# Side-chain changes in a minibinder against a Paenibacillaceae methyltransferase domain-containing protein

Target: MRPTVAAVLVRISQPSKNDVCYDPFCGSGTIPDERAHLPARRILASDIDEGAVMVAEVNCRDSVVVFHADARKTPSQSESVDIIISNPPWNKQIAVGDVRALYAEFMAEAARILKPHGRIVLLTDCHEEITAASTENGLRLYERHSLSLHGLHPKVYELRKEISS

Starting binder (78 residues): SKEEMQEIKFAIMRYYFGKTDELAKKYPYDEYSTYEGSENYLTKEEAKESEKKYDKEHKKIIKEEKEALKALKKKFSN

Predicted starting complex, target first:
Amino acid sequence: MRPTVAAVLVRISQPSKNDVCYDPFCGSGTIPDERAHLPARRILASDIDEGAVMVAEVNCRDSVVVFHADARKTPSQSESVDIIISNPPWNKQIAVGDVRALYAEFMAEAARILKPHGRIVLLTDCHEEITAASTENGLRLYERHSLSLHGLHPKVYELRKEISS
Amino acid sequence: SKEEMQEIKFAIMRYYFGKTDELAKKYPYDEYSTYEGSENYLTKEEAKESEKKYDKEHKKIIKEEKEALKALKKKFSN
């Protein structure tokens, strides 16, 4: 991911110094490293690929805590995260149905770990899969931005728990 | 083992989560603390002073956590 795209995601997330922020598909760490240019309470980054975790540990600023985890079953406590900012896998090298299951299971885990007023900002071209996952997990889906990247048309989505008072 | 290292790593992370939460309570500066109707209202100057103390201690907490995680990784790298 380009740092300029990560900066757009961070801006859309409306960063707060009080945020506990998490990227559970961090890859080489571009999103969490960009977030770390601004103050935060905590910045977490994880990936299921141990090789990616090693790269992210080298790339990210010291304020980013990087670890190995599956985004579908994280070590985070329930209602501990203010904002998830991430670029989950897109449907280019994954068999039909695998991406849909990933988004559904990730969204269930995201709903668990998010605080009641927590939010999710995602970059993806998997429009049907994110729409289905948000509905299945009781999250409201907002389209915030459209991009054109190398012939692909990903969007930045924001998701929030449906009822919050 | 790697599983044991991972569990210790998560315990360290949980410990420092608690420290940052307690620090935020000790040195408030957010909109609730500076809102004039709040129970513990702070003036702009008091909020700025509290924020400086928060920032100083927050940097220490982050550094301590990073050092603890690095030491853990080194201990299990044999």
């Amino acid at each position: 991911m380009r740092p300029t795209v990560a900066a757009v995601l961070v801006r859309i997330s409306q960063p707060s110094k009080n945020d506990v922020c998490y990227d559970p598909f961090c890859g080489s760490g571009t999103i969490p490293d960009e977030r770390a240019h601004l103050p935060a309470r905590r910045i977490l980054a994880s990936d299921i690929d141990e090789g990616a975790v090693m790269v992210a540990e080298v790339n990210c600023r010291d304020s980013v805590v990087v670890f190995h985890a599956d985004a579908r079953k994280t070590p985070s406590q329930s209602e501990s995260v203010d904002i998830i900012i991430s670029n989950p896998p897109w449907n280019k090298q994954i068999a039909v149905g695998d991406v849909r299951a990933l988004y559904a299971e990730f969204m269930a885990e995201a709903a668990r770990i998010l605080k009641p007023h927590g939010r999710i900002v995602l970059l993806t071209d998997c429009h049907e899969e994110i729409t289905a996952a948000s509905t299945e997990n009781g999250l409201r889906l907002y389209e915030r931005h459209s991009l054109s990247l190398h012939g692909l048309h990903p969007k930045v989505y924001e998701l929030r728990k449906e009822i919050s008072s | 083992s790697k599983e044991e290292m991972q569990e210790i790593k998560f315990a360290i992370m949980r410990y420092y989560f608690g420290k940052t939460d307690e620090l935020a309570k000790k040195y408030p500066y957010d909109e609730y603390s500076t809102y004039e109707g709040s129970e513990n209202y702070l003036t702009k100057e008091e909020a700025k002073e509290s924020e400086k103390k928060y920032d100083k201690e927050h940097k220490k907490i982050i550094k301590e956590e990073k050092e603890a995680l690095k030491a853990l990784k080194k201990k299990f790298s044999n």

The site combines hydrophobic target residues (Val20, Leu44, Val65 and Phe67 on strands, Pro75 in a loop) with charged ones such as Lys17, Arg41, Arg42 and Glu57. The binder meets it with two helices and the loop between them.

Nothing here has been tested at the bench: all structures and binding effects are computed. Each design is made from the best one so far, which I call the parent, and all changes are in the binder.

## 1. Met13→Thr, Phe17→Tyr and Asp21→Glu

All three sit in helix 1. Met13 rests on target Val65 and Phe67, Phe17 lies against target Val20 and Arg42, and Asp21 pairs with target Arg41. With these changes, predicted binding goes down, so the starting binder remains the parent. No reliable pose emerges, and the loss cannot be pinned on any one change.

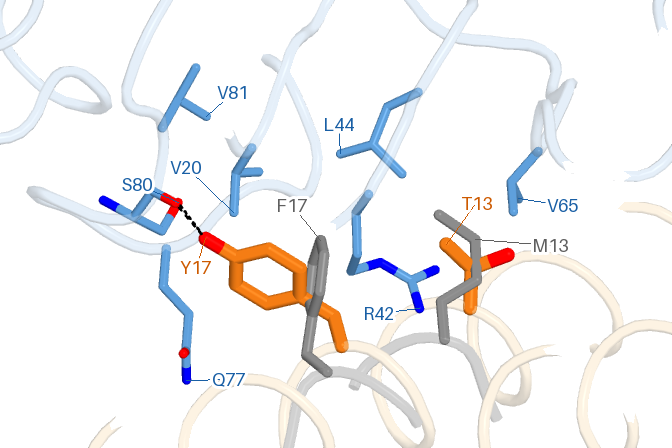
Phe17→Tyr and Met13→Thr, with old side chains gray, new ones orange and target residues, including Val20, Arg42 and Val65, blue. Only one of the repeated predictions is pictured each time, with dashes for its possible hydrogen bonds; the description keeps to bonds found in a majority of the models.

## 2. Lys9→Leu

Lys9, in helix 1, forms a salt bridge with target Glu57, hydrogen-bonds to the target's Val66 backbone and touches its Phe67. The variant is expected to bind more tightly than the parent, and replaces it.

Leu9 only grazes target His68, but neighboring contacts shift: binder Phe10, Met13 and Arg14 now reach target Thr74, Pro75 and Gln77, respectively. This may outweigh the lost contacts, including those of Phe10 with target Phe67 and Met13 with target Val65.

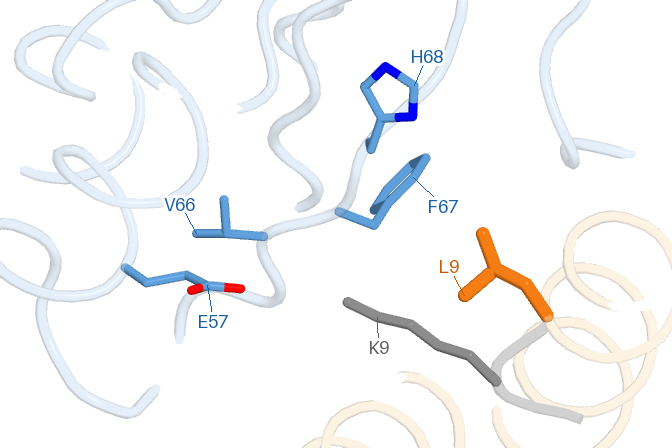
Lys9→Leu with target Glu57, Val66, Phe67 and His68.

## 3. Tyr54→Met

Tyr54, in helix 2, just brushes target Arg41. In the mutant, predicted binding is sharply diminished, and the parent stays. The binder can no longer be placed with confidence, which so faint a contact does not explain. Perhaps the ring supports the binder's own structure.

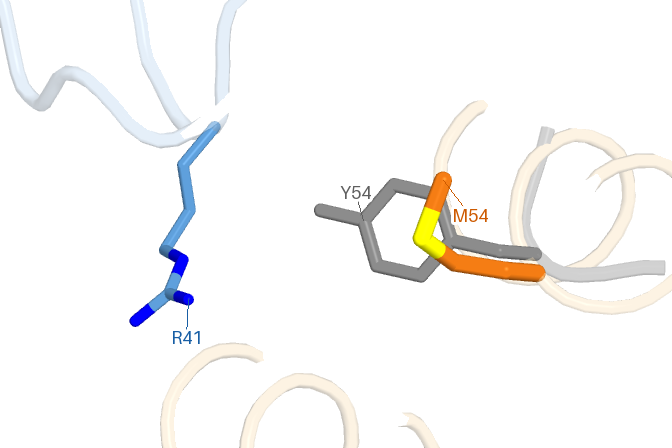
Tyr54→Met laid onto the parent's pose, with target Arg41.

## 4. Phe10→Ala

Phe10, in helix 1, lies against target Thr74 and Pro75. With alanine here, the binder is predicted to outbind the parent by a wide margin, so the change is kept.

Ala10 still touches target Pro75, and binder Leu9 now reaches it too, though binder Glu51 loses its salt bridge to target Lys17. A smaller side chain probably lets the helix settle against the target loop.

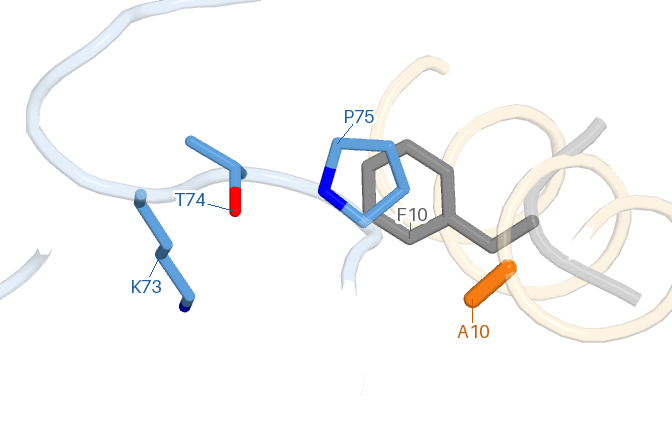
Phe10→Ala with target Lys73, Thr74 and Pro75.

## 5. Gln6→Tyr

Gln6, in helix 1, hydrogen-bonds to the backbone of target Lys73. With tyrosine, modelled binding stays put, and the parent keeps glutamine. Tyr6 lies along target Lys73, Thr74 and Pro75 and bonds to the Thr74 backbone, apparently an even trade.

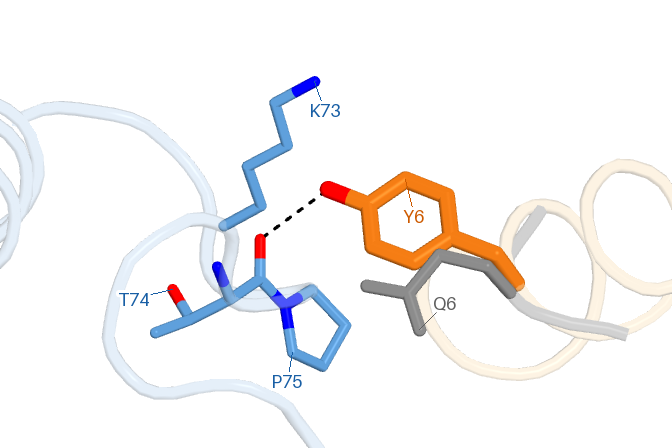
Gln6→Tyr with target Lys73, Thr74 and Pro75.

## 6. Leu9→Phe

Leu9 now sits against target Phe67 and Pro75. The phenylalanine variant is expected to bind far less tightly than the parent and is dropped.

The ring touches the same partners, but farther along helix 1, Tyr16 and Thr20 lose contact with target Arg42. The extra bulk may disturb how the helix sits.

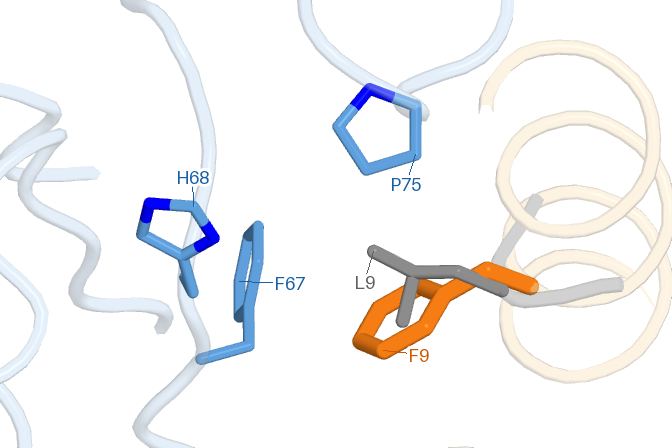
Leu9→Phe with target Phe67, His68 and Pro75.

## 7. Ala10→Leu, Glu65→Lys and Lys73→Ser

Ala10 touches target Pro75. In binder helix 2, Glu65 pairs with target Arg42 and touches target Val65, while Lys73 pairs with target Glu57. The mutant's computed binding is greatly diminished, so none of these changes is kept.

The binder adopts a different pose: Leu10 meets target Glu50, Lys65 pairs with target Glu57, and Ser73 has no consistent partner. Reversing the charge opposite target Arg42 is a plausible cause, but the three effects cannot be separated.

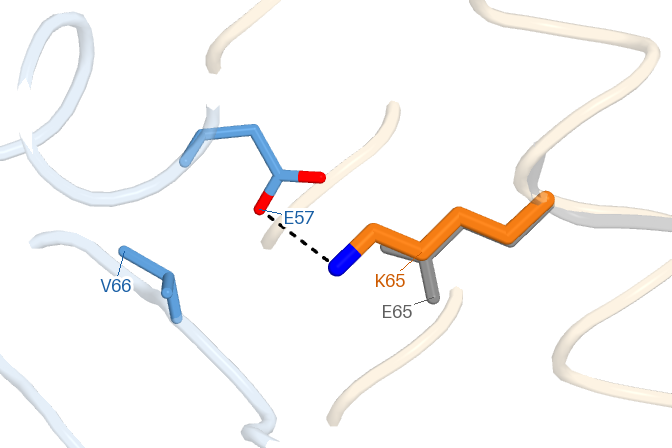
Glu65→Lys with target Glu57 and Val66, the old binder laid onto the new pose.

## 8. Lys66→Ala

Lys66, in helix 2, hydrogen-bonds to the backbone of target Asp62 and Val64. With alanine included, the binder is predicted to fall far short of the parent, so lysine stays. No dependable pose is found. Alanine's side chain cannot make those bonds, which may anchor helix 2.

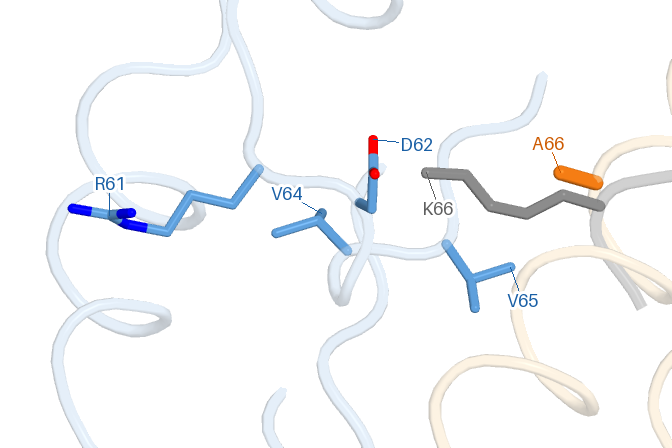
Lys66→Ala with target Arg61, Asp62, Val64 and Val65.

## 9. Phe17→Pro

Phe17 nestles among target Val20, Arg42, Leu44 and Ser80. With proline, predicted binding goes down, and the parent is retained.

Pro17 reaches only target Arg42. Binder Tyr16 and Thr20 lose that arginine, and Ala10 loses target Pro75. Proline is smaller and lacks a backbone NH, so it likely both covers less surface and distorts helix 1.

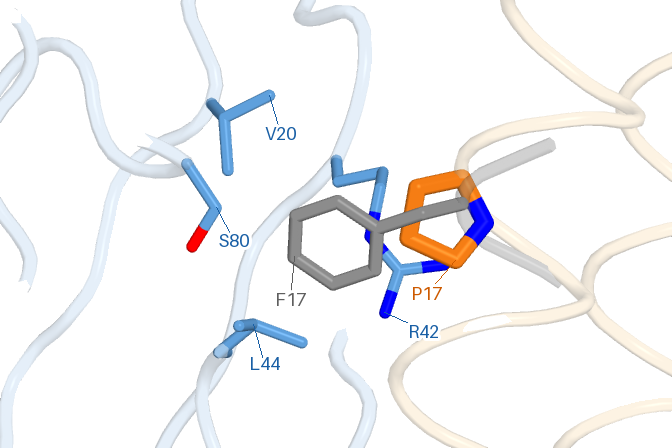
Phe17→Pro with target Val20, Arg42, Leu44 and Ser80.

## 10. Ala10→Trp

Ala10 rests on target Pro75. The tryptophan variant is expected to bind much more weakly than the parent and is discarded.

Trp10 touches target Thr74 and Pro75, as Phe10 does before design 4, and binder Ile62 loses target Val65. Both aromatics fare far worse than alanine, suggesting that bulk here props the binder away from the target.

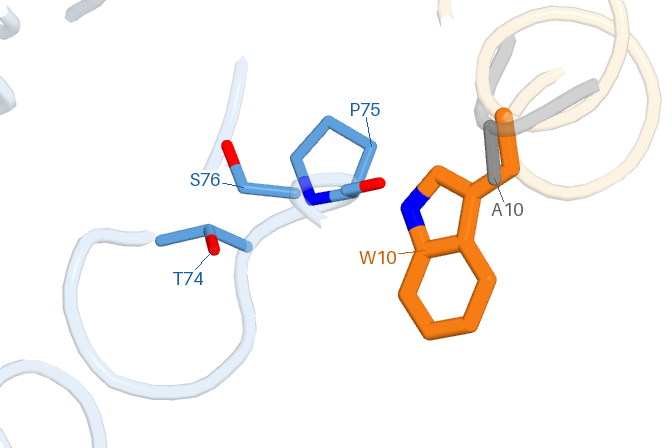
Ala10→Trp with target Thr74, Pro75 and Ser76.

## 11. Tyr54→Phe

This change removes the hydroxyl from Tyr54, which only skims target Arg41. In the mutant, predicted binding is preserved, and the parent stays.

Phe54 has no lasting target contact. Binder Tyr29 gains contacts with target Lys17 and Asn18, while some binder contacts with target Arg42 and Val65 disappear. Set beside methionine's result, this suggests the ring matters more than the hydroxyl.

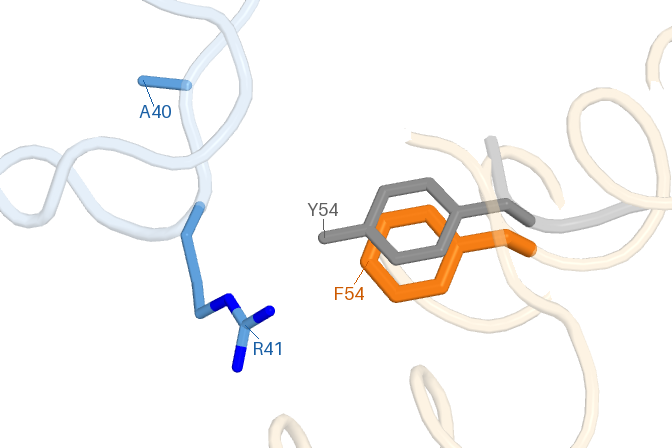
Tyr54→Phe with target Ala40 and Arg41.

## 12. His58→Phe

His58, in helix 2, hydrogen-bonds to the backbone of target Arg41. With phenylalanine, the binder is predicted to track the parent closely, and the change is not adopted. Phe58 only grazes target Arg41, Arg42 and Ser63. The lost bond seems dispensable, or is offset by a new one between binder Tyr29 and target Lys17.

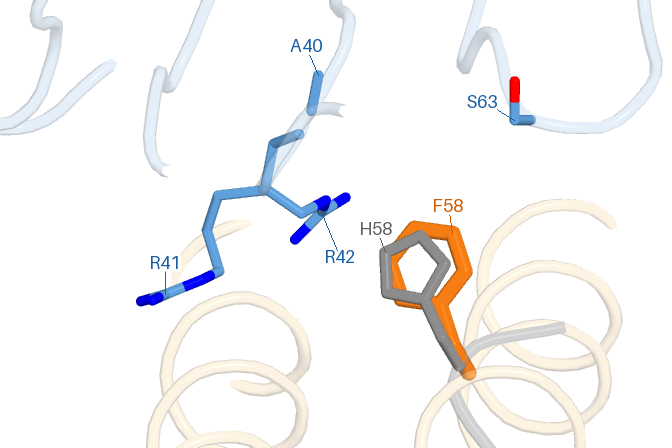
His58→Phe with target Ala40, Arg41, Arg42 and Ser63.

## 13. Met5→Tyr, Phe17→His and Thr20→Ile

In helix 1, Met5 has no regular target partner, Phe17 touches target Val20, Arg42, Leu44 and Ser80, and Thr20 touches target Arg41 and Arg42. With all three changes, predicted binding goes up, making this the new parent.

Tyr5 hydrogen-bonds to the backbone of target His68. His17 bonds to target Arg42 and still touches target Ser80, while Ile20 contacts both arginines. The new hydrogen bonds may explain the gain, but this design isolates no single change.

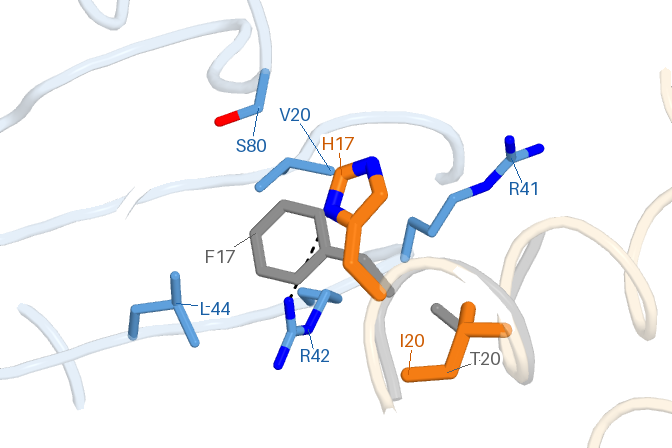
Phe17→His and Thr20→Ile with target Val20, Arg41, Arg42, Leu44 and Ser80.

## 14. Ile20→Thr

Ile20, lying against target Arg41 and Arg42, reverts to threonine. The variant is expected to bind about as well as the parent, which keeps isoleucine. Thr20 touches only target Arg41, while binder His17 adds packing against target Arg42. The previous gain therefore probably comes from Tyr5, His17 or both.

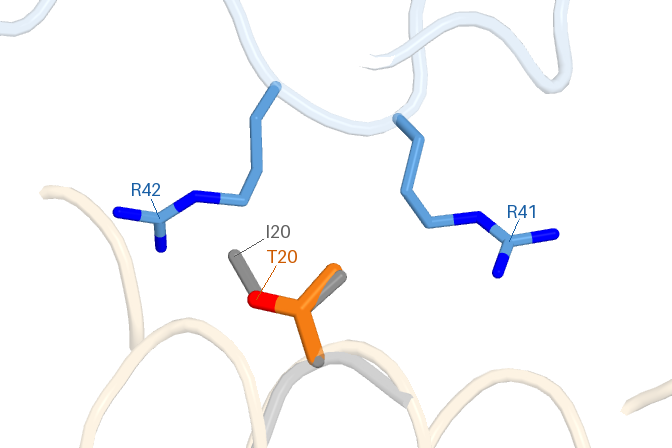
Ile20→Thr with target Arg41 and Arg42.

## 15. Arg14→Asn

Arg14, in helix 1, leans on target Gln77. The mutant's modelled binding is preserved, and the parent is unchanged. Asn14 keeps that contact and adds a hydrogen bond to it, so arginine's length and charge appear unnecessary.

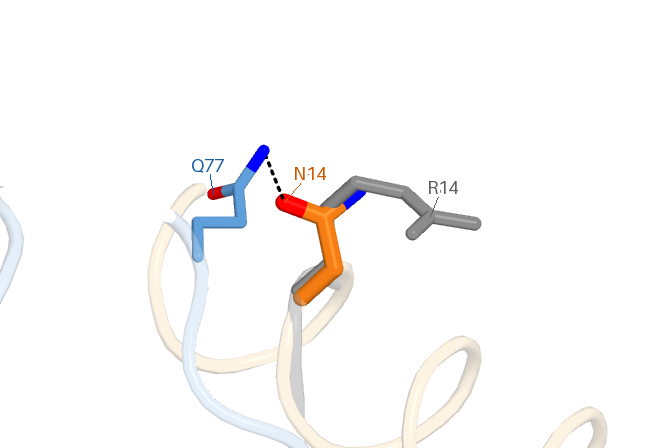
Arg14→Asn with target Gln77.

## 16. Ala10→Asn, Met13→Val and Tyr29→Val

Ala10 touches target Pro75. Met13 contacts target Leu44, Phe67 and Pro75, and its backbone bonds to target Arg42. Tyr29, in the binder's loop, rests on target Lys17. With these changes included, the binder is predicted to roughly match the parent, which stays.

Asn10 and Val13 touch only target Pro75, and Val29's backbone bonds to target Lys17. New hydrogen bonds from binder Gln6 and Arg14 to the target backbone at Lys73 and Pro75 may offset the lost packing.

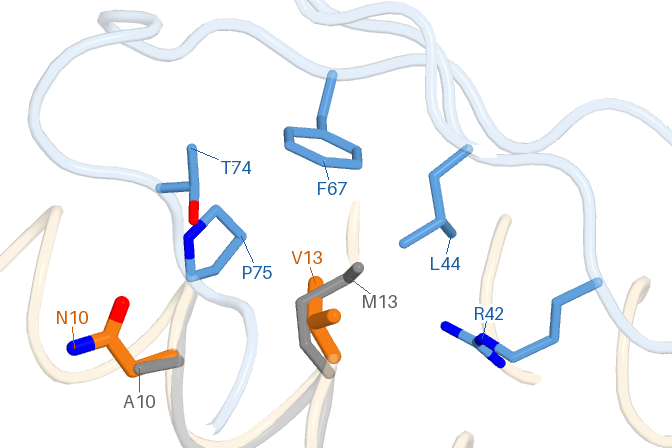
Met13→Val and Ala10→Asn with target Arg42, Leu44, Phe67, Thr74 and Pro75.

## What this target wants

The best overall is design 13, carrying Met5→Tyr, Lys9→Leu, Phe10→Ala, Phe17→His and Thr20→Ile. It is predicted to bind far better than the start, with a confidently modelled interface.

Final binder: SKEEYQEILAAIMRYYHGKIDELAKKYPYDEYSTYEGSENYLTKEEAKESEKKYDKEHKKIIKEEKEALKALKKKFSN

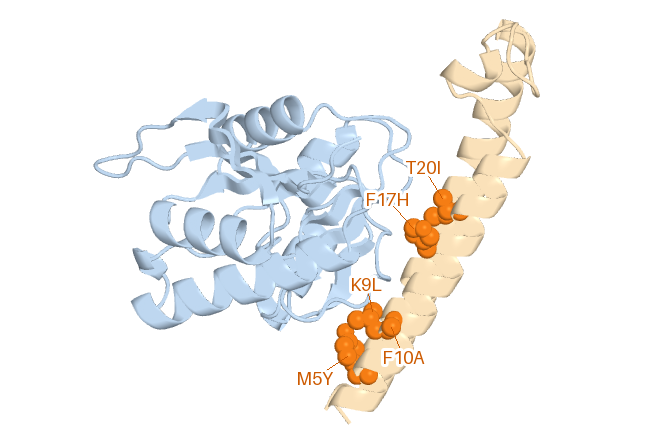
The final complex, with the target pale blue, the binder pale orange and side chains that differ from the start as orange spheres.

In binder helix 1, the predictions favor leucine at position 9, against target Phe67 and Pro75, and a small residue such as alanine at 10. Met13 extends that hydrophobic patch, though valine is tolerated alongside other changes. Tyr5 and His17, which hydrogen-bond to target His68 and Arg42, are favored together but untested apart.

In helix 2, they favor Lys66 reaching the target backbone and an aromatic ring at 54. Keeping binder Glu65 and Lys73 opposite target Arg42 and Glu57 looks prudent, as does Asp21 in helix 1 opposite target Arg41, although that evidence comes only from combined changes.

Binder positions 6, 14, 20 and 58 each tolerate the alternative tried. What the predictions argue against is lysine or phenylalanine at 9, a large aromatic at 10, proline at 17, methionine at 54 and alanine at 66.